Mutating a nanobody against a Pseudomonas winged helix-turn-helix protein

The target was a winged helix-turn-helix domain-containing protein from Pseudomonas, possibly just one domain of it. All structures and binding changes described here are computational predictions, not experimental observations.

Target sequence: MSIPDFQSVMRPVLEAVRDGVAIPLGALRECIADVFQLTEDERKERLPSGHQTVINNRVGWSRTYLNKAGLLTIPNKGMVQITDRGRHALASGLARICCGLAQAVSRIC

Starting nanobody: QVQLQESGGGLVQAGGSLRLSCAASGSLSIILGMGWYRQAPGKQREFVAISLGEGAMYAGSVKGRFTISRDNAKNTVYLQMNSLEPEDTAVYYCNVDDDDGEYWGQGTQVTVSA

Structure prediction before any mutation:
Amino acid sequence: MSIPDFQSVMRPVLEAVRDGVAIPLGALRECIADVFQLTEDERKERLPSGHQTVINNRVGWSRTYLNKAGLLTIPNKGMVQITDRGRHALASGLARICCGLAQAVSRIC
Amino acid sequence: QVQLQESGGGLVQAGGSLRLSCAASGSLSIILGMGWYRQAPGKQREFVAISLGEGAMYAGSVKGRFTISRDNAKNTVYLQMNSLEPEDTAVYYCNVDDDDGEYWGQGTQVTVSA
Repeated sequence: MSIPDFQSVMRPVLEAVRDGVAIPLGALRECIADVFQLTEDERKERLPSGHQTVINNRVGWSRTYLNKAGLLTIPNKGMVQITDRGRHALASGLARICCGLAQAVSRIC
Repeated sequence: QVQLQESGGGLVQAGGSLRLSCAASGSLSIILGMGWYRQAPGKQREFVAISLGEGAMYAGSVKGRFTISRDNAKNTVYLQMNSLEPEDTAVYYCNVDDDDGEYWGQGTQVTVSA
């Protein structure tokens, strides 16, 4: 399976934290890599900058988008937790969650 | 410790332009997003724009008039605001997300007179 874009990662991120328990971003990253069944080579692939792997960067962006949309919070440094709005979005049954902030001209949604 | 230094606000006539800057410094992790929110008197804070490195997102009310850009070497985000209207009057807040968390600037006032 190819490395997903950050929009494809958004719903899996919400599902991983649906129980309301705050978890570390690192644990979320491993969970998402497992969900997409990434190979060791895909998990290791780095950004051109070399600062971070592609999958970890995509999960980080998904966390940022979902936080800005009010679907997640960051209760403590390095932690993520679902909000009531996040649970409501999951209940909607959407296959992909587009950030409401991106309704404009962005090609991201 | 992370510091955000905002600049570029001020008073401008309707139809004019301003360019906001926000430089992030300190103990930053990997920066994921840099952007702007605004709050007009008596209103809720609202999203304006965010840069995610590979793309940008805009609130519908500013689309086509505002352009966000980013200088990764300087950890600086810019907001070019054109065709300003009195309804754009607000305090504009820089917002930065890195791997560790979310950070807010102190705000810069933008006032658009008729």

The site centred on a helical stretch of the target carrying Trp61, Arg63, Thr64, Tyr65 and Lys68, flanked by Arg29, Gln52, Lys77 and Leu101. The nanobody met it with all three binding loops (CDRs), including a very acidic CDR3, and with part of its framework.

Residues are numbered sequentially along each chain, not by an antibody scheme. Mutations always belong to the binder. Each variant was built on and compared with the reference, meaning the best design so far, initially the starting nanobody.

1. N95E changed a CDR3 asparagine that hydrogen-bonded to target Lys68. It was predicted to be tolerated, without improving on the reference. The glutamate lay against the same lysine and formed a salt bridge, perhaps gaining no more than it cost to strip water from the charges.

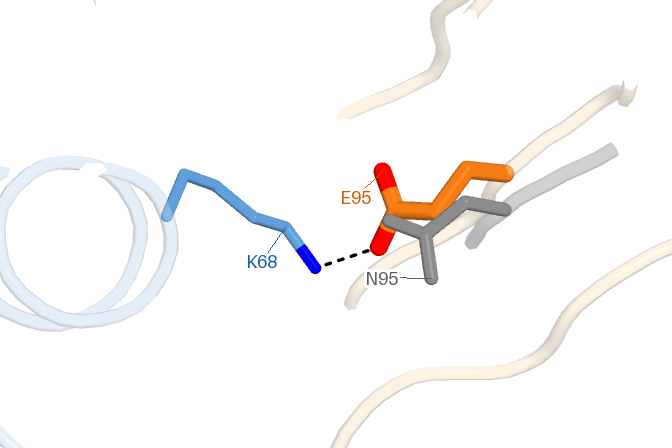
N95E beside target Lys68, with the old side chain gray, the new one orange and target residues blue. Only one of the repeated predictions is pictured each time, with dashes for its possible hydrogen bonds; only those that persist from model to model count as bonds in the text.

2. L28I+L32E+D99E altered CDR1 and CDR3. Leu28 had no stable contact, Leu32 rested on target Gly60 and Trp61, and Asp99 bonded to target Arg29, Gln52 and Arg63. Predicted affinity was lower, and the variant could not be placed reliably. A charge against the tryptophan was one plausible cause.

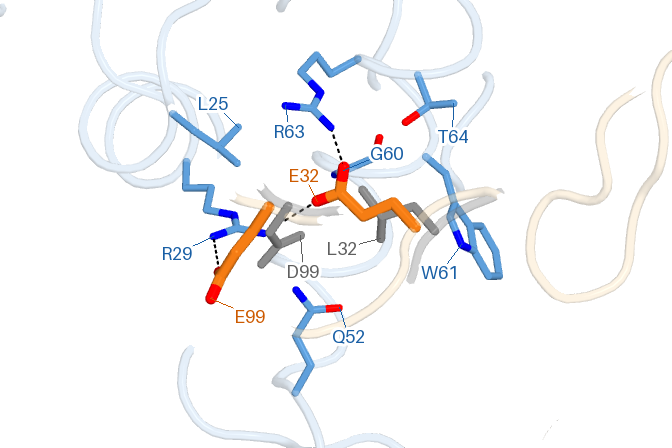
L32E and D99E near target Arg29, Gly60, Trp61 and Arg63.

3. I30D+I50A+D97G touched all three loops. Ile30 lay on target Gln52, Ile50 grazed target Thr64 and Lys68, and Asp97 leaned on that threonine while pairing with the lysine. The combination was predicted to be severely damaging, and its position was uncertain. Lost packing, a lost salt bridge or a looser CDR3 could each have contributed.

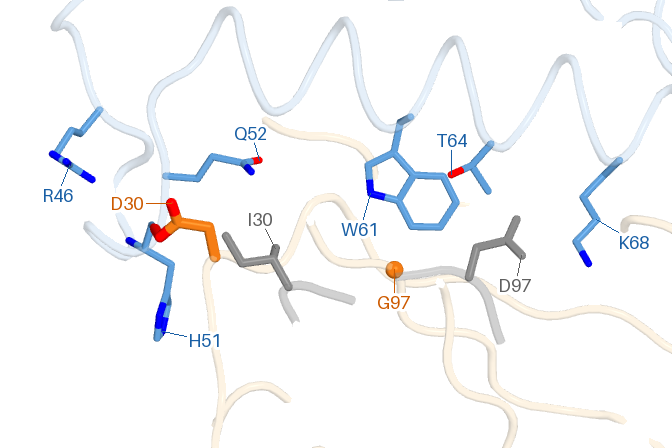
I30D and D97G with target Gln52, Thr64 and Lys68.

4. I50H+D99W put rings in place of Ile50, at the edge of target Thr64 and Lys68, and Asp99, the partner of target Arg29. By the model, this variant was much less likely to bind. No dependable complex emerged, though tryptophan may have been too bulky for the polar niche around position 99.

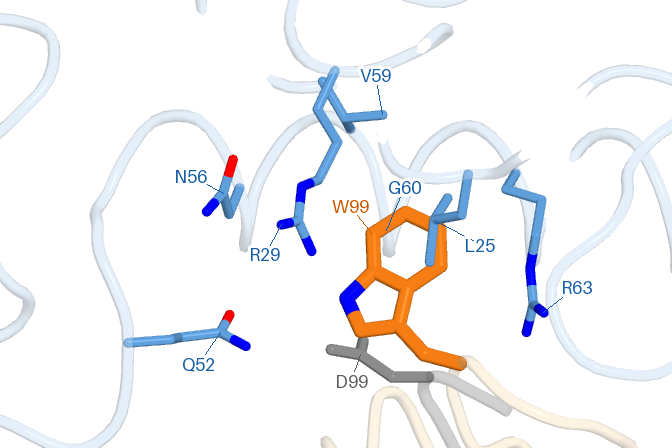
D99W among target Arg29, Gln52, Gly60 and Arg63.

5. D97F+D100E replaced two CDR3 aspartates, which formed salt bridges with target Lys68 and Lys77 respectively. Predicted affinity fell sharply, and the binding geometry was unresolved. Phenylalanine was the likelier culprit, since it brought a large nonpolar ring into charged surroundings, whereas glutamate kept the charge.

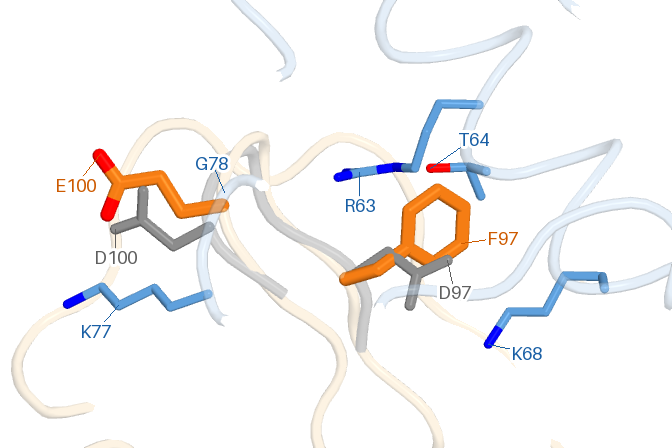
D97F and D100E, laid onto the earlier design's pose, near target Thr64, Lys68 and Lys77.

6. L32E+M57I changed Leu32, on target Gly60 and Trp61, and the CDR2 residue Met57, on target Tyr65 and Ala102. The pair was predicted to be damaging and gave no trustworthy placement. Both variants containing Glu32 had now lost ground, which cast suspicion on that charge without isolating it.

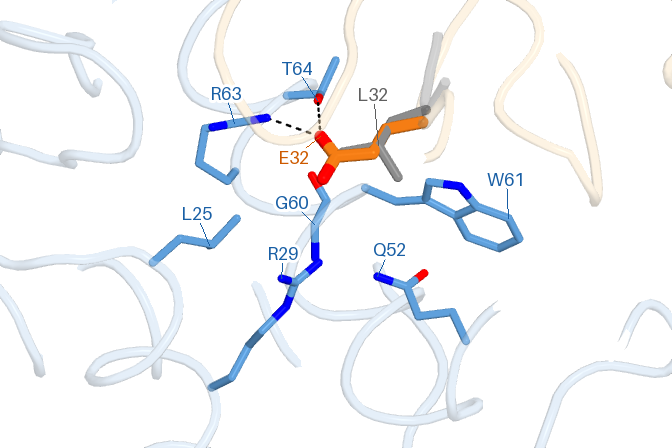
L32E beside target Gly60, Trp61 and Thr64.

7. Y58L+D100E changed Tyr58, which made no lasting contact, and Asp100, which paired with target Lys77 and bonded backbone to backbone with target Gly78. Predicted affinity was essentially unchanged, so the reference stayed. Leu58 brushed target Cys109, while Glu100 lost the salt bridge but stayed against Lys77 and added a bond to the Gly78 backbone. This tolerance pointed further toward D97F as the problem in variant 5.

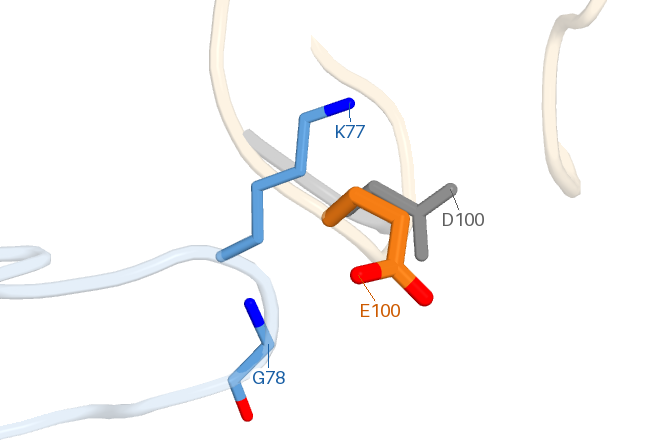
D100E with target Lys77 and Gly78.

8. L52Y+E54N+Y58W reworked CDR2, where Leu52 skimmed target Phe6 and Trp61, Glu54 rested on that tryptophan, and Tyr58 had no regular partner. The model made binding far less likely and offered no reliable arrangement. Two enlarged side chains may have crowded the loop, but the cause remained open.

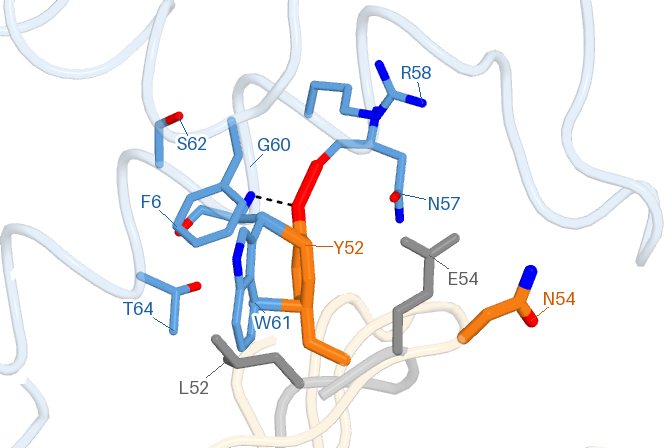
L52Y and E54N near target Phe6 and Trp61.

9. M57H replaced the CDR2 methionine lying on target Tyr65 and Ala102. It was predicted to be strongly advantageous and became the new reference. The histidine settled against target Leu101 instead. A compact, rigid ring may have suited this nonpolar patch better than a flexible chain, although that contact alone hardly explained so large a gain.

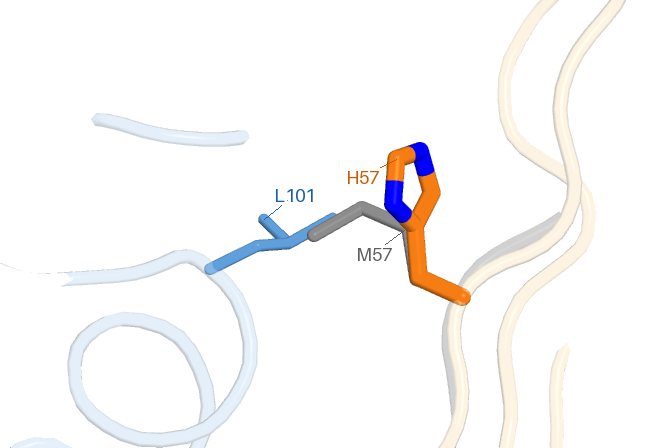
M57H beside target Leu101, with the old binder laid onto the new pose.

10. D97S+D99G removed two CDR3 charges. Asp97 touched target Thr64 and Lys68, and Asp99 now touched target Leu25, Arg29 and Arg63. The pair was predicted to be tolerated, with no gain, and was not kept. In a shifted pose, Ser97 hydrogen-bonded to Lys68, Gly99 retained the backbone bond to Arg63, and binder Leu52 reached target Leu101. Neither salt bridge appeared indispensable.

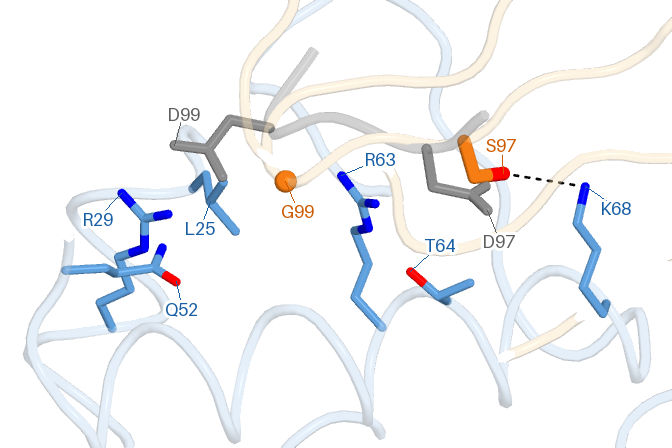
D97S and D99G with target Arg29, Arg63, Thr64 and Lys68.

11. I30V+L32N+H57M changed Ile30, at the fringe of target His51 and Gln52, Leu32, on target Gly60, and His57, on target Leu101. Predicted affinity was much lower. The binder moved, with Val30 against Gln52, Asn32 against Gly60, and Met57 against target Phe6 and Tyr65. Given variant 9, undoing the histidine probably accounted for much of the loss.

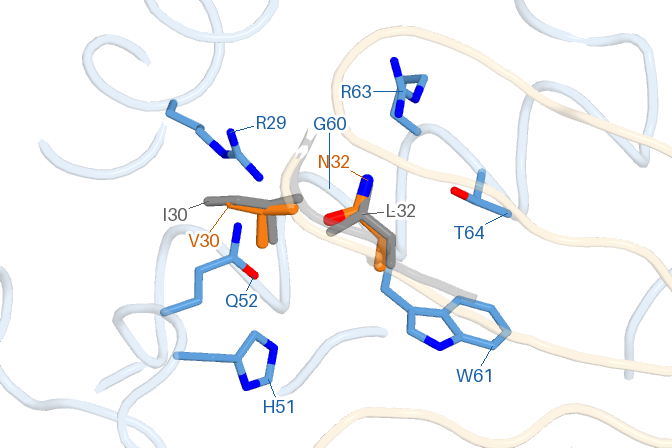
I30V and L32N near target His51, Gln52 and Gly60.

12. D99N neutralised the aspartate that paired with target Arg29 and also contacted target Leu25 and Arg63. Binding was about as likely as before, by the model, and the reference stood. As the pose adjusted, Asn99 hydrogen-bonded to target Arg29, Gln52, Arg63 and the Asn57 backbone, and binder Asp100 took over the salt bridge to Arg29. These bonds seemed to offset the missing charge.

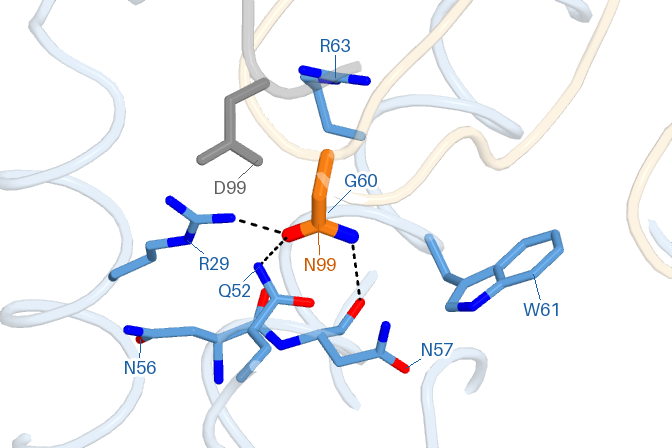
D99N among target Arg29, Gln52, Asn57 and Arg63.

13. I30W+E102K enlarged Ile30, which lightly touched target His51 and Gln52, and reversed the charge of Glu102 in CDR3, a salt-bridge partner of target Lys68. This was predicted to be highly damaging, and no convincing complex formed. Repulsion between the two lysines was a reasonable explanation, though the tryptophan could also have interfered.

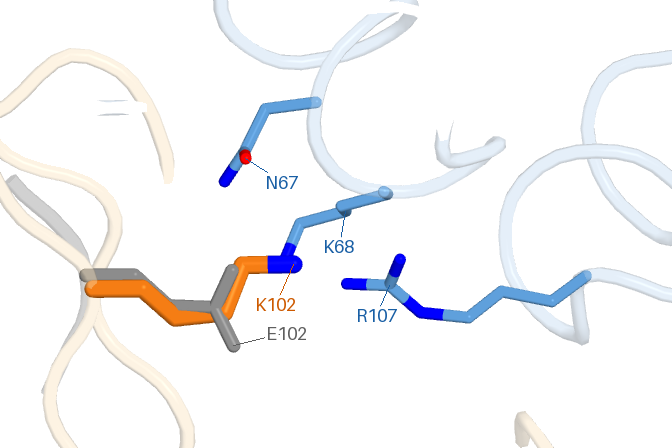
E102K, laid onto the earlier design's pose, near target Asn67, Lys68 and Arg107.

14. D99Y+G101V added bulk at Asp99, beside target Leu25, Arg29 and Arg63, and at Gly101, which just reached target Ile74. Predicted affinity dropped steeply, leaving the placement in doubt. As in variant 4, an aromatic ring at 99 may not have fitted, and valine may also have hindered a bend that glycine allowed.

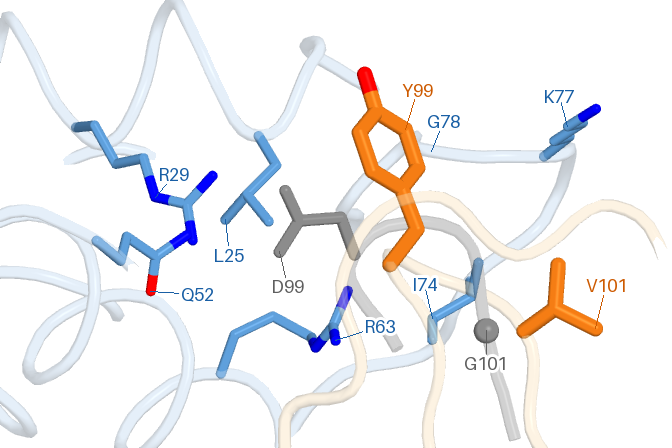
D99Y and G101V, laid onto the earlier design's pose, near target Arg29, Arg63 and Ile74.

15. I30T+D100I changed Ile30, marginally touching target His51 and Gln52, and Asp100, which contacted target Lys77 and Gly78. Predicted affinity was higher, and both mutations were carried forward. Thr30 had no persistent contact, while Ile100 stayed against Lys77 and kept the backbone bond to Gly78. Binder Ile50 and Leu52 also gained packing on target Leu101. Nonpolar contact may have outweighed the lost salt bridge, but the two mutations' shares were unknown.

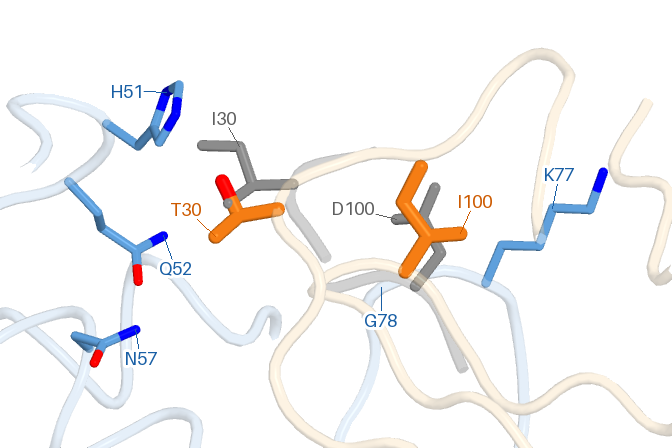
I30T and D100I with target His51, Gln52, Lys77 and Gly78.

16. L32N+D99N placed amides at Leu32, then resting on target Trp61, and Asp99, bonded to target Arg29, Gln52 and Arg63. The model found this variant more likely to bind, making it the reference. Asn32 hydrogen-bonded to target Trp61 and Thr64. Asn99 kept its three partners and added target Gly60 and the Asn57 backbone, while binder Asp97 switched its salt bridge from target Lys68 to Arg63. D99N alone had been neutral earlier, so the gain may have come from Asn32, the pairing or the changed background.

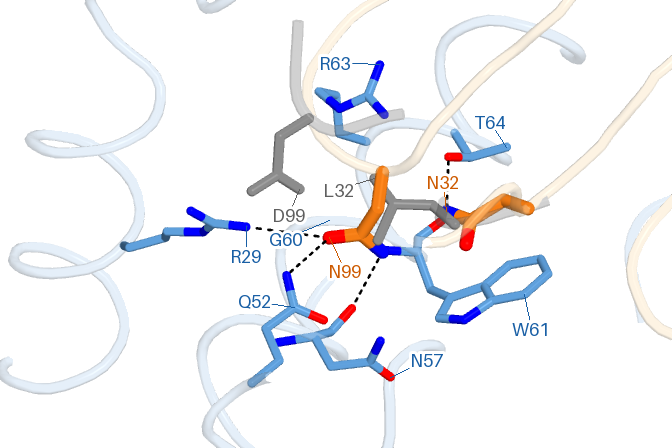
L32N and D99N among target Arg29, Gln52, Asn57, Trp61 and Thr64.

17. L52Q+N95L+Y103K altered Leu52, now on target Trp61 and Tyr65, Asn95, bonded to target Lys68, and Tyr103, against target Lys77. The set was predicted to be very damaging, with no credible binding position. Each mutation had a possible cost: a polar group against aromatic rings, a lost hydrogen bond, and a positive charge beside a lysine.

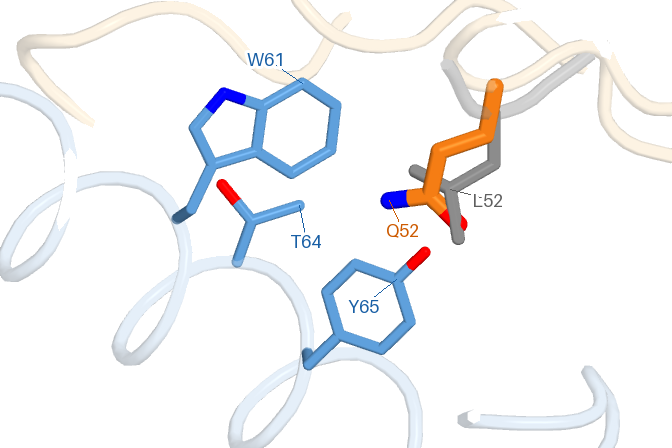
L52Q, laid onto the earlier design's pose, with target Trp61, Thr64 and Tyr65.

18. S29T+G33A+Y103L changed Ser29, which grazed target Gln52, Gly33, which had no settled contact, and Tyr103, on target Lys77. The combination was predicted to be advantageous and was adopted. Thr29 packed against Gln52, Ala33 lightly met target Thr64, and Leu103 made no consistent contact. The pose shifted, bringing binder Leu28 onto target His51 and letting Thr30 hydrogen-bond to target Gln52 and Asn57. Closer CDR1 contact probably outweighed the losses, which included the bonds from Asn32 to target Trp61 and from Asn99 to target Arg29.

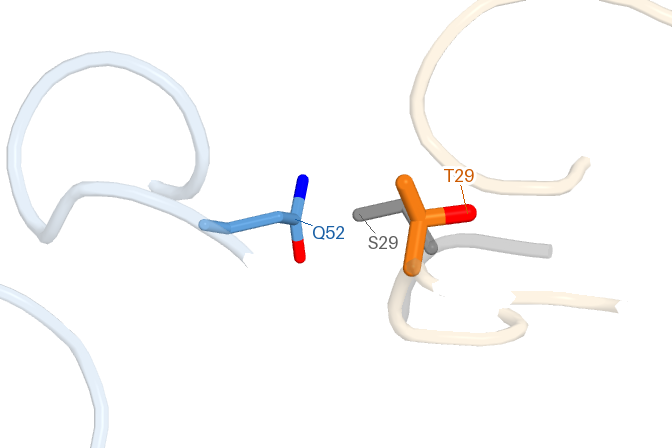
S29T beside target Gln52, with the old binder laid onto the new pose.

Variant 18 was the best design overall, with a confidently modelled interface and much higher predicted affinity than the start. It carried S29T+I30T+L32N+G33A+M57H+D99N+D100I+Y103L.

Final nanobody: QVQLQESGGGLVQAGGSLRLSCAASGSLTTINAMGWYRQAPGKQREFVAISLGEGAHYAGSVKGRFTISRDNAKNTVYLQMNSLEPEDTAVYYCNVDDNIGELWGQGTQVTVSA

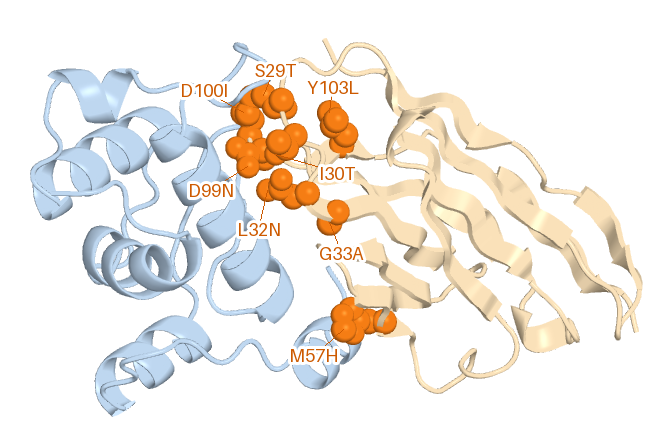
The whole final complex, with the target pale blue, the binder pale orange and side chains that differ from the start as orange spheres.

The predictions favored histidine at binder position 57 against target Leu101, the only gain traced to a single mutation. Nearby, nonpolar Ile50 and Leu52 covered target Lys68 and Tyr65. In CDR1, the favored combinations supplied small, neutral polar residues: threonines at 29 and 30 for target Gln52 and Asn57, and asparagine at 32 for target Trp61 and Thr64.

In CDR3, the best design kept Asp97 and Glu102 opposite target Arg63 and Lys68, with Asn95 also bonding to that lysine. Not every position needed a charge, however. Asparagine at 99 suited target Gln52 and Asn57, and isoleucine at 100 ended up against target Leu25.

The predictions argued against returning to methionine at 57. More tentatively, because these appeared only alongside other mutations, they also disfavored aromatic rings at 97 or 99, glutamate at 32, bulkier CDR2 side chains, and lysines at 102 or 103 facing the target's own positive charges.